Scientist: The surface this binder covers is mostly beta strand, bordered by loops and a stretch of helix. It belongs to a DUF985 domain-containing protein from Algimonas, and the design is a 64-residue minibinder.

Target: MVDAAITLIEKHGLLPHPEGGFYRETFRSDIQVETAVGPRSAGTAILYLLNGDDVSRLHKIDADEIWHFHEGAALAIHSLLPDGTACIDVLSPDNPQIVVAAGVWFGAELVERNSYCLVGCTVSPGFEFSGFELADPNMLLQTWPNARNVIARLT

Starting binder: MFRRFRIILDDLDMSGEELREFIRAFMKAEGSEEDFQEFLREFAENTGNDDFFRRLARAIRRRQ

Co-folded model of the target and the binder:
Amino acid sequence: MVDAAITLIEKHGLLPHPEGGFYRETFRSDIQVETAVGPRSAGTAILYLLNGDDVSRLHKIDADEIWHFHEGAALAIHSLLPDGTACIDVLSPDNPQIVVAAGVWFGAELVERNSYCLVGCTVSPGFEFSGFELADPNMLLQTWPNARNVIARLT
Amino acid sequence: MFRRFRIILDDLDMSGEELREFIRAFMKAEGSEEDFQEFLREFAENTGNDDFFRRLARAIRRRQ
Repeated sequence: MVDAAITLIEKHGLLPHPEGGFYRETFRSDIQVETAVGPRSAGTAILYLLNGDDVSRLHKIDADEIWHFHEGAALAIHSLLPDGTACIDVLSPDNPQIVVAAGVWFGAELVERNSYCLVGCTVSPGFEFSGFELADPNMLLQTWPNARNVIARLT
Repeated sequence: MFRRFRIILDDLDMSGEELREFIRAFMKAEGSEEDFQEFLREFAENTGNDDFFRRLARAIRRRQ
């Protein structure tokens, strides 16, 4: 773990995330909205850190998520789209916001493994673990057989 | 500008190290169409494969 990542974990009180990396929820709206699965907060935000060989493992949530670049090295954000397409968006200072739509399987890894990246993640409607699912690589390979390398790295 | 492109894995399924090297080189091609074209040429030359270059060009899509 690089020294900058240790400092950020301590400074922001970041904890391990089930998908990988470190996070802390910094905002949860008191405004409630109705969703198909009942009432939810209107939105949430976290700080999220990937360091070295940490990955965000392929997962999906039942809400839209925006990744906001804050500092460090670029991230490759991998998405497995409903049409069978597998794609990569690069999150960086020059491309500082990436949207992942609800229900899309996605994950992330550092472009430079001897580095870190601190991001914000905002989720609308607000994040609940009841809407969170880690991927089974064998199920993903049935729909995205051409993405075998990324599925292997991010599961 | 060029970092707004999306890489389509169905046309080009890279190992993790190949992907990181490609993205490093892609990020160095800052700001201009000439820089982007030079990046593509240099990357194709490093692979030594004209078919790979054509697949790479198809794999990169403008996001908007």

Colleague: Every structure we discuss is computed, and every gain, loss or tie is an estimate rather than a measurement. Each mutant is compared with the baseline, the best design so far.

Scientist: What would you expect from p.Arg6Phe/p.Met14Lys? Both are binder loop residues. Arg6 rests on target Cys87 and forms a salt bridge with Asp89, while Met14 grazes target Asn149 and Arg153.

Colleague: Expect weaker binding, with no reliable pose. Phenylalanine cannot keep the salt bridge, and lysine may bring positive charge near Arg153. Either could be responsible.

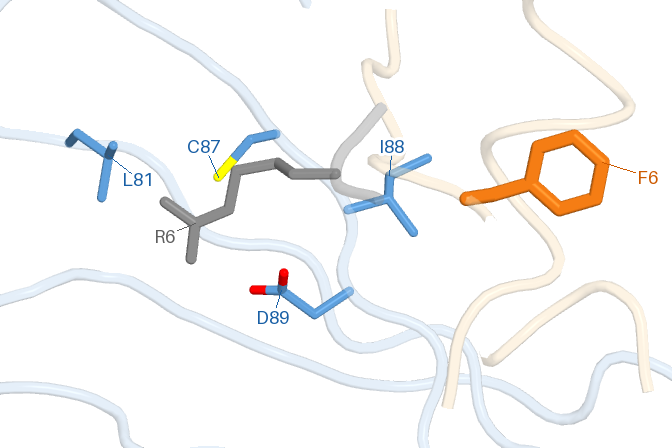
Swap p.Arg6Phe, overlaid on the earlier pose near target Cys87 and Asp89, with the old side chain gray, the new one orange and target residues blue. Throughout, dashed lines are the polar contacts of just the one model drawn; the discussion ignores those that don't recur across predictions.

Scientist: Is p.Ile7Arg/p.Ile8Phe a poorer binder than the baseline? In that same loop, Ile7 makes a backbone-to-backbone hydrogen bond with target Ile88, and Ile8 lies against target Thr85.

Colleague: Yes, it is predicted to be poorer, and its placement is uncertain. Isoleucine branches at the beta carbon and favors an extended backbone, so losing both may loosen the pairing with the target strand.

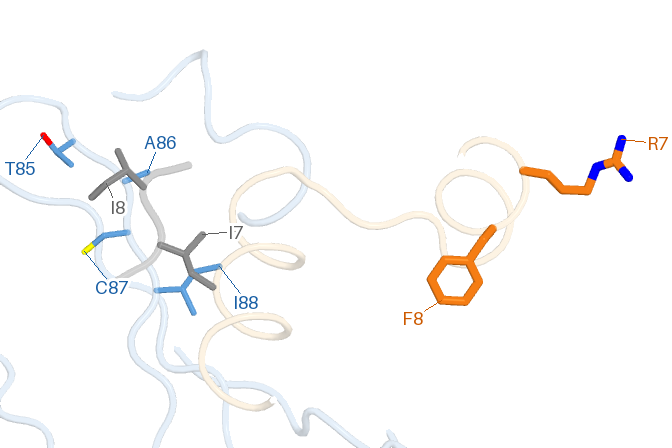
Swaps p.Ile7Arg/p.Ile8Phe, overlaid on the earlier pose beside target Thr85 through Ile88.

Scientist: If p.Ile7Leu alone went in, at that backbone link to Ile88, would the complex be more or less stable?

Colleague: Less stable, by prediction, and without a dependable pose. Leucine is just as large and similarly hydrophobic but branches farther out, so shape seems to matter here.

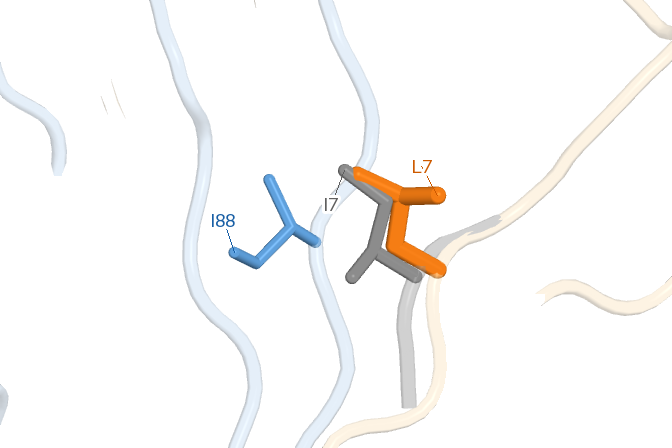
Swap p.Ile7Leu beside target Ile88.

Scientist: Evaluate p.Ile7Tyr/p.Asp13His: better, worse or equivalent? Besides Ile7, it replaces a loop aspartate that contacts target Asn146, hydrogen-bonds to Asn149 and forms a salt bridge with Arg148.

Colleague: A worse binder, as modelled, with no settled position. Tyrosine also lacks beta branching, and histidine gives up the negative charge facing Arg148. I cannot divide the blame.

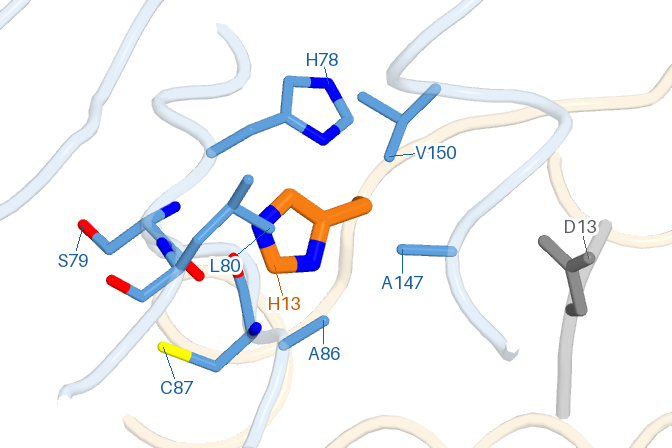
Swap p.Asp13His, overlaid on the earlier pose near target His78, Ala86, Ala147 and Val150.

Scientist: What would you anticipate from p.Arg20Tyr/p.Ile23Lys, in the binder's first helix? Arg20 pairs with target Glu109 and leans on Val111 and Arg113, though it is near the like charges of Arg113 and Arg153. Ile23 sits against target Val90 and Val111.

Colleague: A predicted decline, with no trustworthy pose. Tyrosine would ease the repulsion but forfeit the salt bridge, and burying lysine against valines is probably costly.

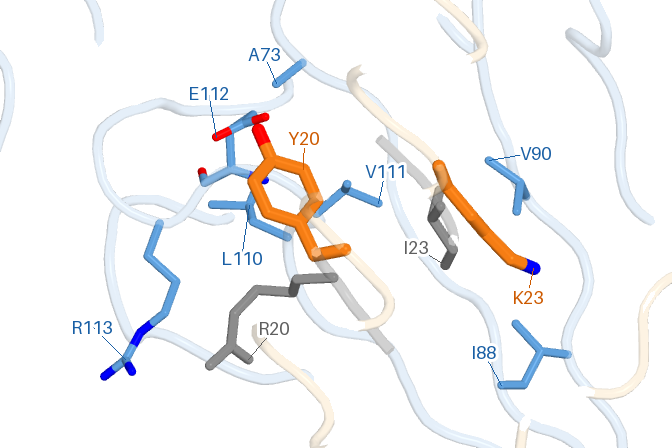
Swaps p.Arg20Tyr/p.Ile23Lys, overlaid on the earlier pose near target Val90, Val111 and Arg113.

Scientist: Does p.Phe5Val/p.Asp13Phe strengthen, weaken or preserve binding? Phe5, in the loop, only brushes target Ile88, and Asp13 has its polar contacts around target Arg148.

Colleague: It weakens binding, by this estimate, and leaves the docking uncertain. Like histidine, phenylalanine cannot supply the aspartate's charge, although the swap at position 5 may contribute too.

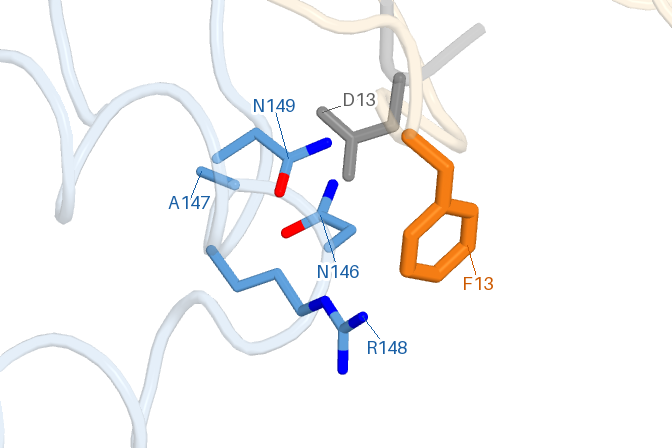
Swap p.Asp13Phe beside target Asn146 through Asn149.

Scientist: What would you expect from p.Ile23Tyr alone, where the isoleucine meets target Val90 and Val111?

Colleague: Likely weaker binding, and no pose I would rely on. That patch appears to suit a compact, nonpolar side chain, whereas tyrosine brings a broad ring and a hydroxyl.

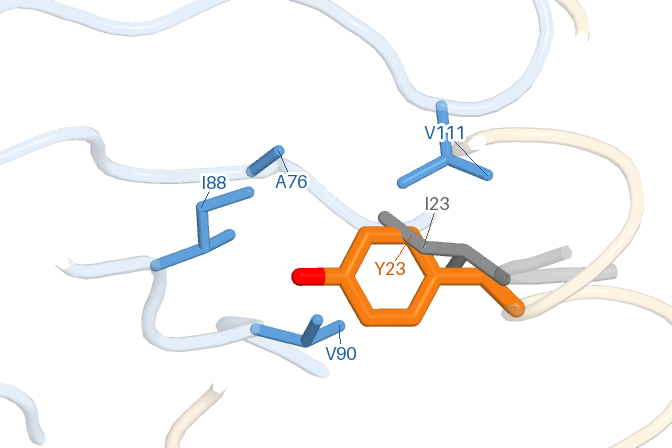
Swap p.Ile23Tyr among target Ala76, Ile88, Val90 and Val111.

Scientist: Is p.Leu9Ile/p.Arg20Tyr poorer than the baseline? Loop residue Leu9 touches target Ala86 and Ile88 and bonds to the Ala86 backbone, and Arg20 has its salt bridge to Glu109.

Colleague: Yes, poorer in the prediction, with no clear placement. Both mutants carrying Tyr20 fall short, which casts suspicion on it, but the altered branching at position 9 could also disturb the fit.

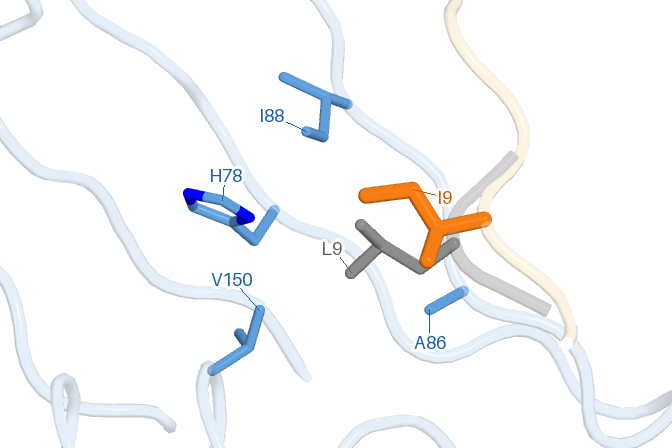
Swap p.Leu9Ile near target His78, Ala86, Ile88 and Val150.

Scientist: With p.Leu19Ser, would the complex be more or less stable? Leu19 reaches from the first helix to target Ile88.

Colleague: About equally stable, as computed, though the pose is doubtful. Shrinking the side chain carries no evident cost, so the leucine's contact may be dispensable. The starting design remains the baseline.

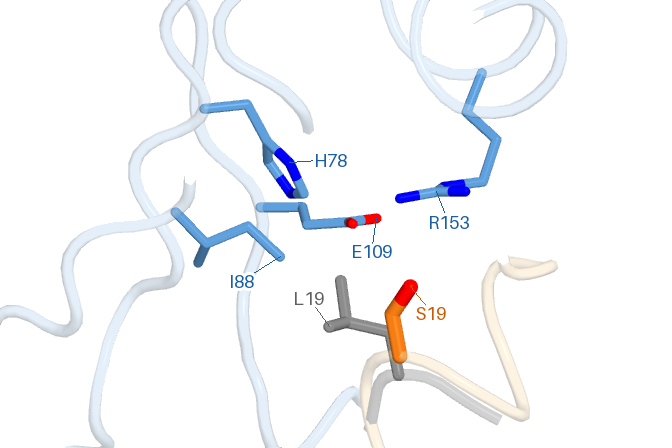
Swap p.Leu19Ser near target His78, Ile88, Glu109 and Arg153.

Scientist: How would you rate p.Leu12Val/p.Leu19Thr? Leu12, in the loop, has no steady target contact, and Leu19 again gives up its place against Ile88.

Colleague: A better binder, by prediction, and our new baseline. Val12 grazes target Asn146, and Thr19 lightly touches His78, Ile88, Glu109 and Arg153. Binder Asp11 gains a hydrogen bond to Asn146, and Arg20 is no longer close to Arg153. Threonine may suit those partly polar surroundings, but neither swap can claim the gain alone.

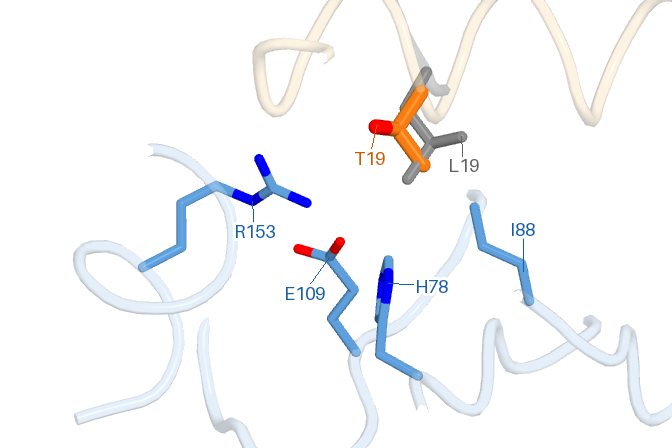
Swap p.Leu19Thr near target His78, Ile88, Glu109 and Arg153.

Scientist: What do you anticipate from adding p.Ser15Thr? This loop serine just skims target Asn149 and Arg153.

Colleague: Essentially no predicted change, so we keep serine. Thr15 settles against Asn149, while binder Glu30 comes near the like charge of target Asp94. Those effects may cancel, or both may be minor.

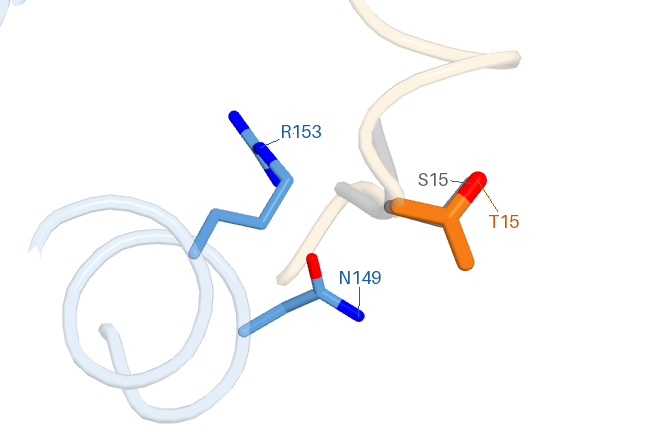
Swap p.Ser15Thr beside target Asn149 and Arg153.

Scientist: What is your best estimate for p.Val12Thr/p.Ile23Trp? Val12 has its light touch on target Asn146, and Ile23 rests on Val90 and Val111.

Colleague: Greatly weakened binding, by this estimate, with no credible pose. Tryptophan is probably too bulky for the valine patch, consistent with the tyrosine result, though making position 12 polar may add to the loss.

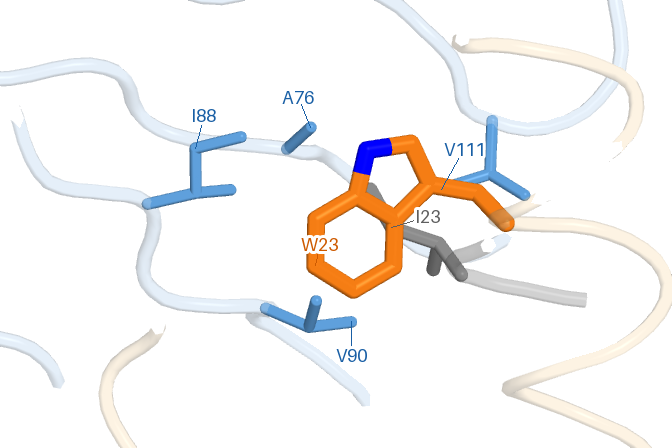
Swap p.Ile23Trp among target Ala76, Ile88, Val90 and Val111.

Scientist: What would you expect from p.Arg4Asp/p.Phe53Arg? In the baseline, loop residue Arg4 lies against target Asn95, while Phe53, in the third helix, makes no lasting target contact.

Colleague: Expect stronger binding, probably, and both swaps join the baseline. Asp4 only brushes Asn95, Arg53 has no steady partner on the target, and binder Leu9 loses its backbone bond to Ala86 and its packing on Ala86 and Ile88. The contacts do not explain this gain.

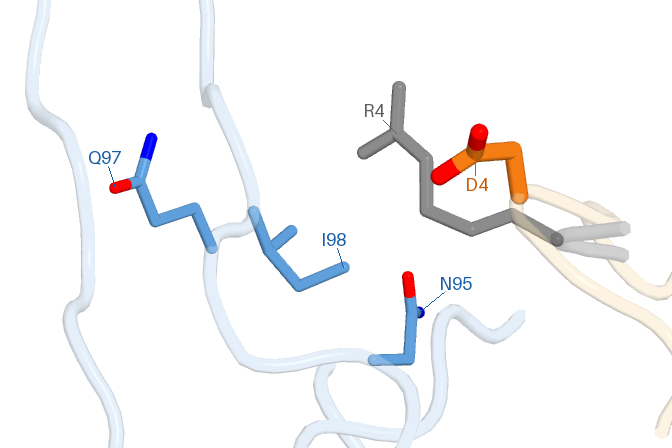
Swap p.Arg4Asp near target Asn95, Gln97 and Ile98.

Scientist: Is p.Glu33Ala a poorer binder than that baseline? Glu33 is in the second helix, with no consistent target contact.

Colleague: No, it is predicted to be far better, and it becomes the baseline. Ala33 makes no steady contact either, so the interface offers no explanation. Alanine favors helices and might steady the binder's fold, but that is conjecture.

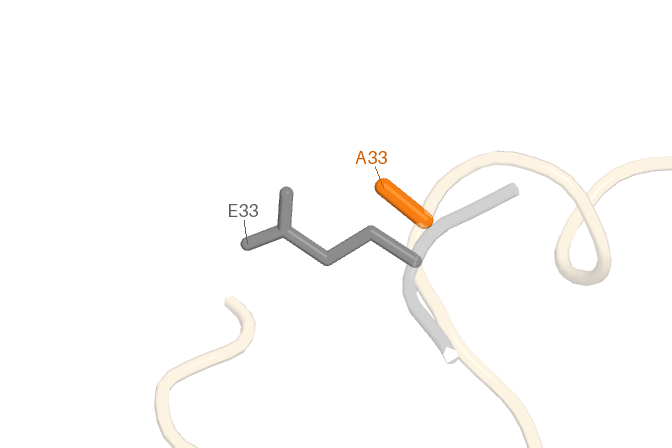
Swap p.Glu33Ala, with no target residue close enough to be drawn.

Scientist: Would p.Asp10Leu make the complex more or less stable? Loop residue Asp10 now sits against target Thr85 and Ala86 and hydrogen-bonds to the Ala86 backbone.

Colleague: Less stable, as modelled. Leu10 keeps only the Thr85 contact. Binder Ile8 now meets Cys87, and Asp11 and Asp13 engage Asn146, but these additions apparently do not make up for a hydrogen bond that leucine's side chain cannot form.

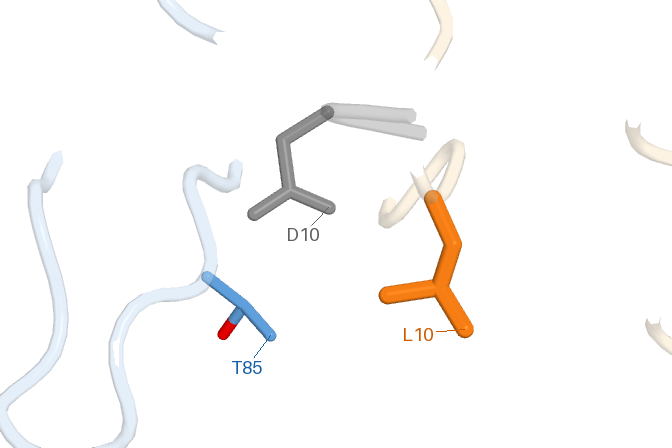
Swap p.Asp10Leu beside target Thr85, with the old binder overlaid on the new pose.

Scientist: And p.Asp10Tyr, replacing the same contacts with Thr85 and Ala86: better, worse or equivalent?

Colleague: Worse, by prediction. Tyr10 touches Thr85 but not Ala86. Binder Asp13 gains packing on Asn146 and Arg148, while Met1 leaves target Asp94. Both replacements lose the bond to Ala86, suggesting that it needs a short polar side chain.

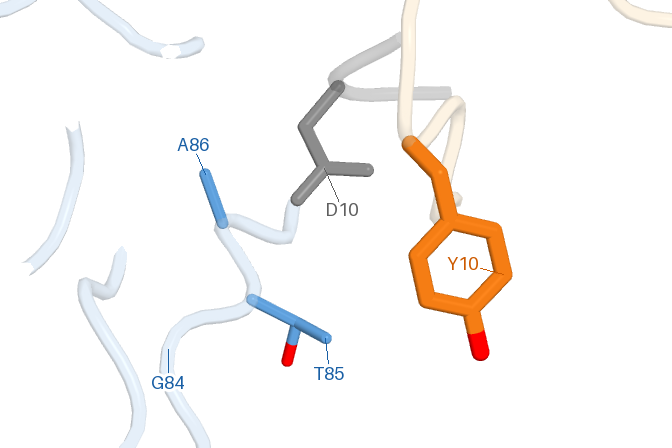
Swap p.Asp10Tyr beside target Gly84, Thr85 and Ala86.

Scientist: Which design comes out best overall?

Colleague: The one carrying p.Arg4Asp/p.Leu12Val/p.Leu19Thr/p.Glu33Ala/p.Phe53Arg. It is predicted to bind far better than the start, and its interface is modelled with confidence.

Final binder: MFRDFRIILDDVDMSGEETREFIRAFMKAEGSAEDFQEFLREFAENTGNDDFRRRLARAIRRRQ

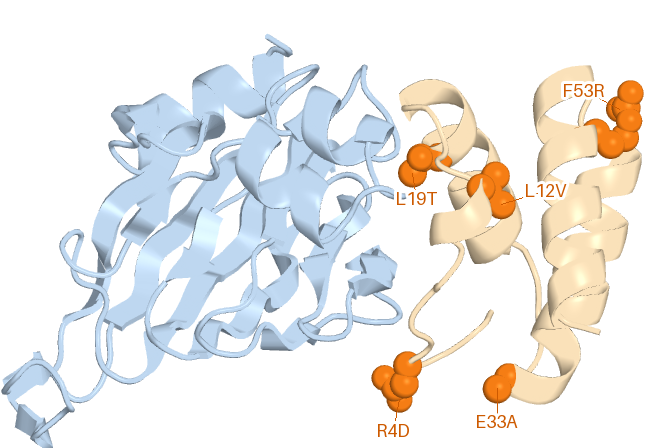
The whole final complex, with the target pale blue, the binder pale orange and side chains that differ from the start as orange spheres.

Scientist: So what does this target want from a binder?

Colleague: The predictions favor a loop running along the target strand from Thr85 to Asp89. There, binder Arg6 pairs with Asp89, beta-branched Ile7 bonds to the Ile88 backbone, and short, polar Asp10 bonds to the Ala86 backbone. Farther along, Asp13 hydrogen-bonds to the backbone of Arg148 and Asn149, and the Met14 backbone bonds to Arg153.

In the binder's first helix, they favor compact, nonpolar Ile23 on target Val90 and Val111, with Phe26 and Met27 also covering Val90. Arg20 lies on Val111 and Arg113, and Arg24 forms a salt bridge with Glu112. Position 19 accepts a small polar residue, and Ala33 helps without any steady target contact.

They argue against leucine or tyrosine at position 10, giving up beta branching at 7, and large rings at 23. Lysine at 23 and aromatic residues at 6, 13 or 20 also look unfavorable, though that evidence comes only from paired swaps.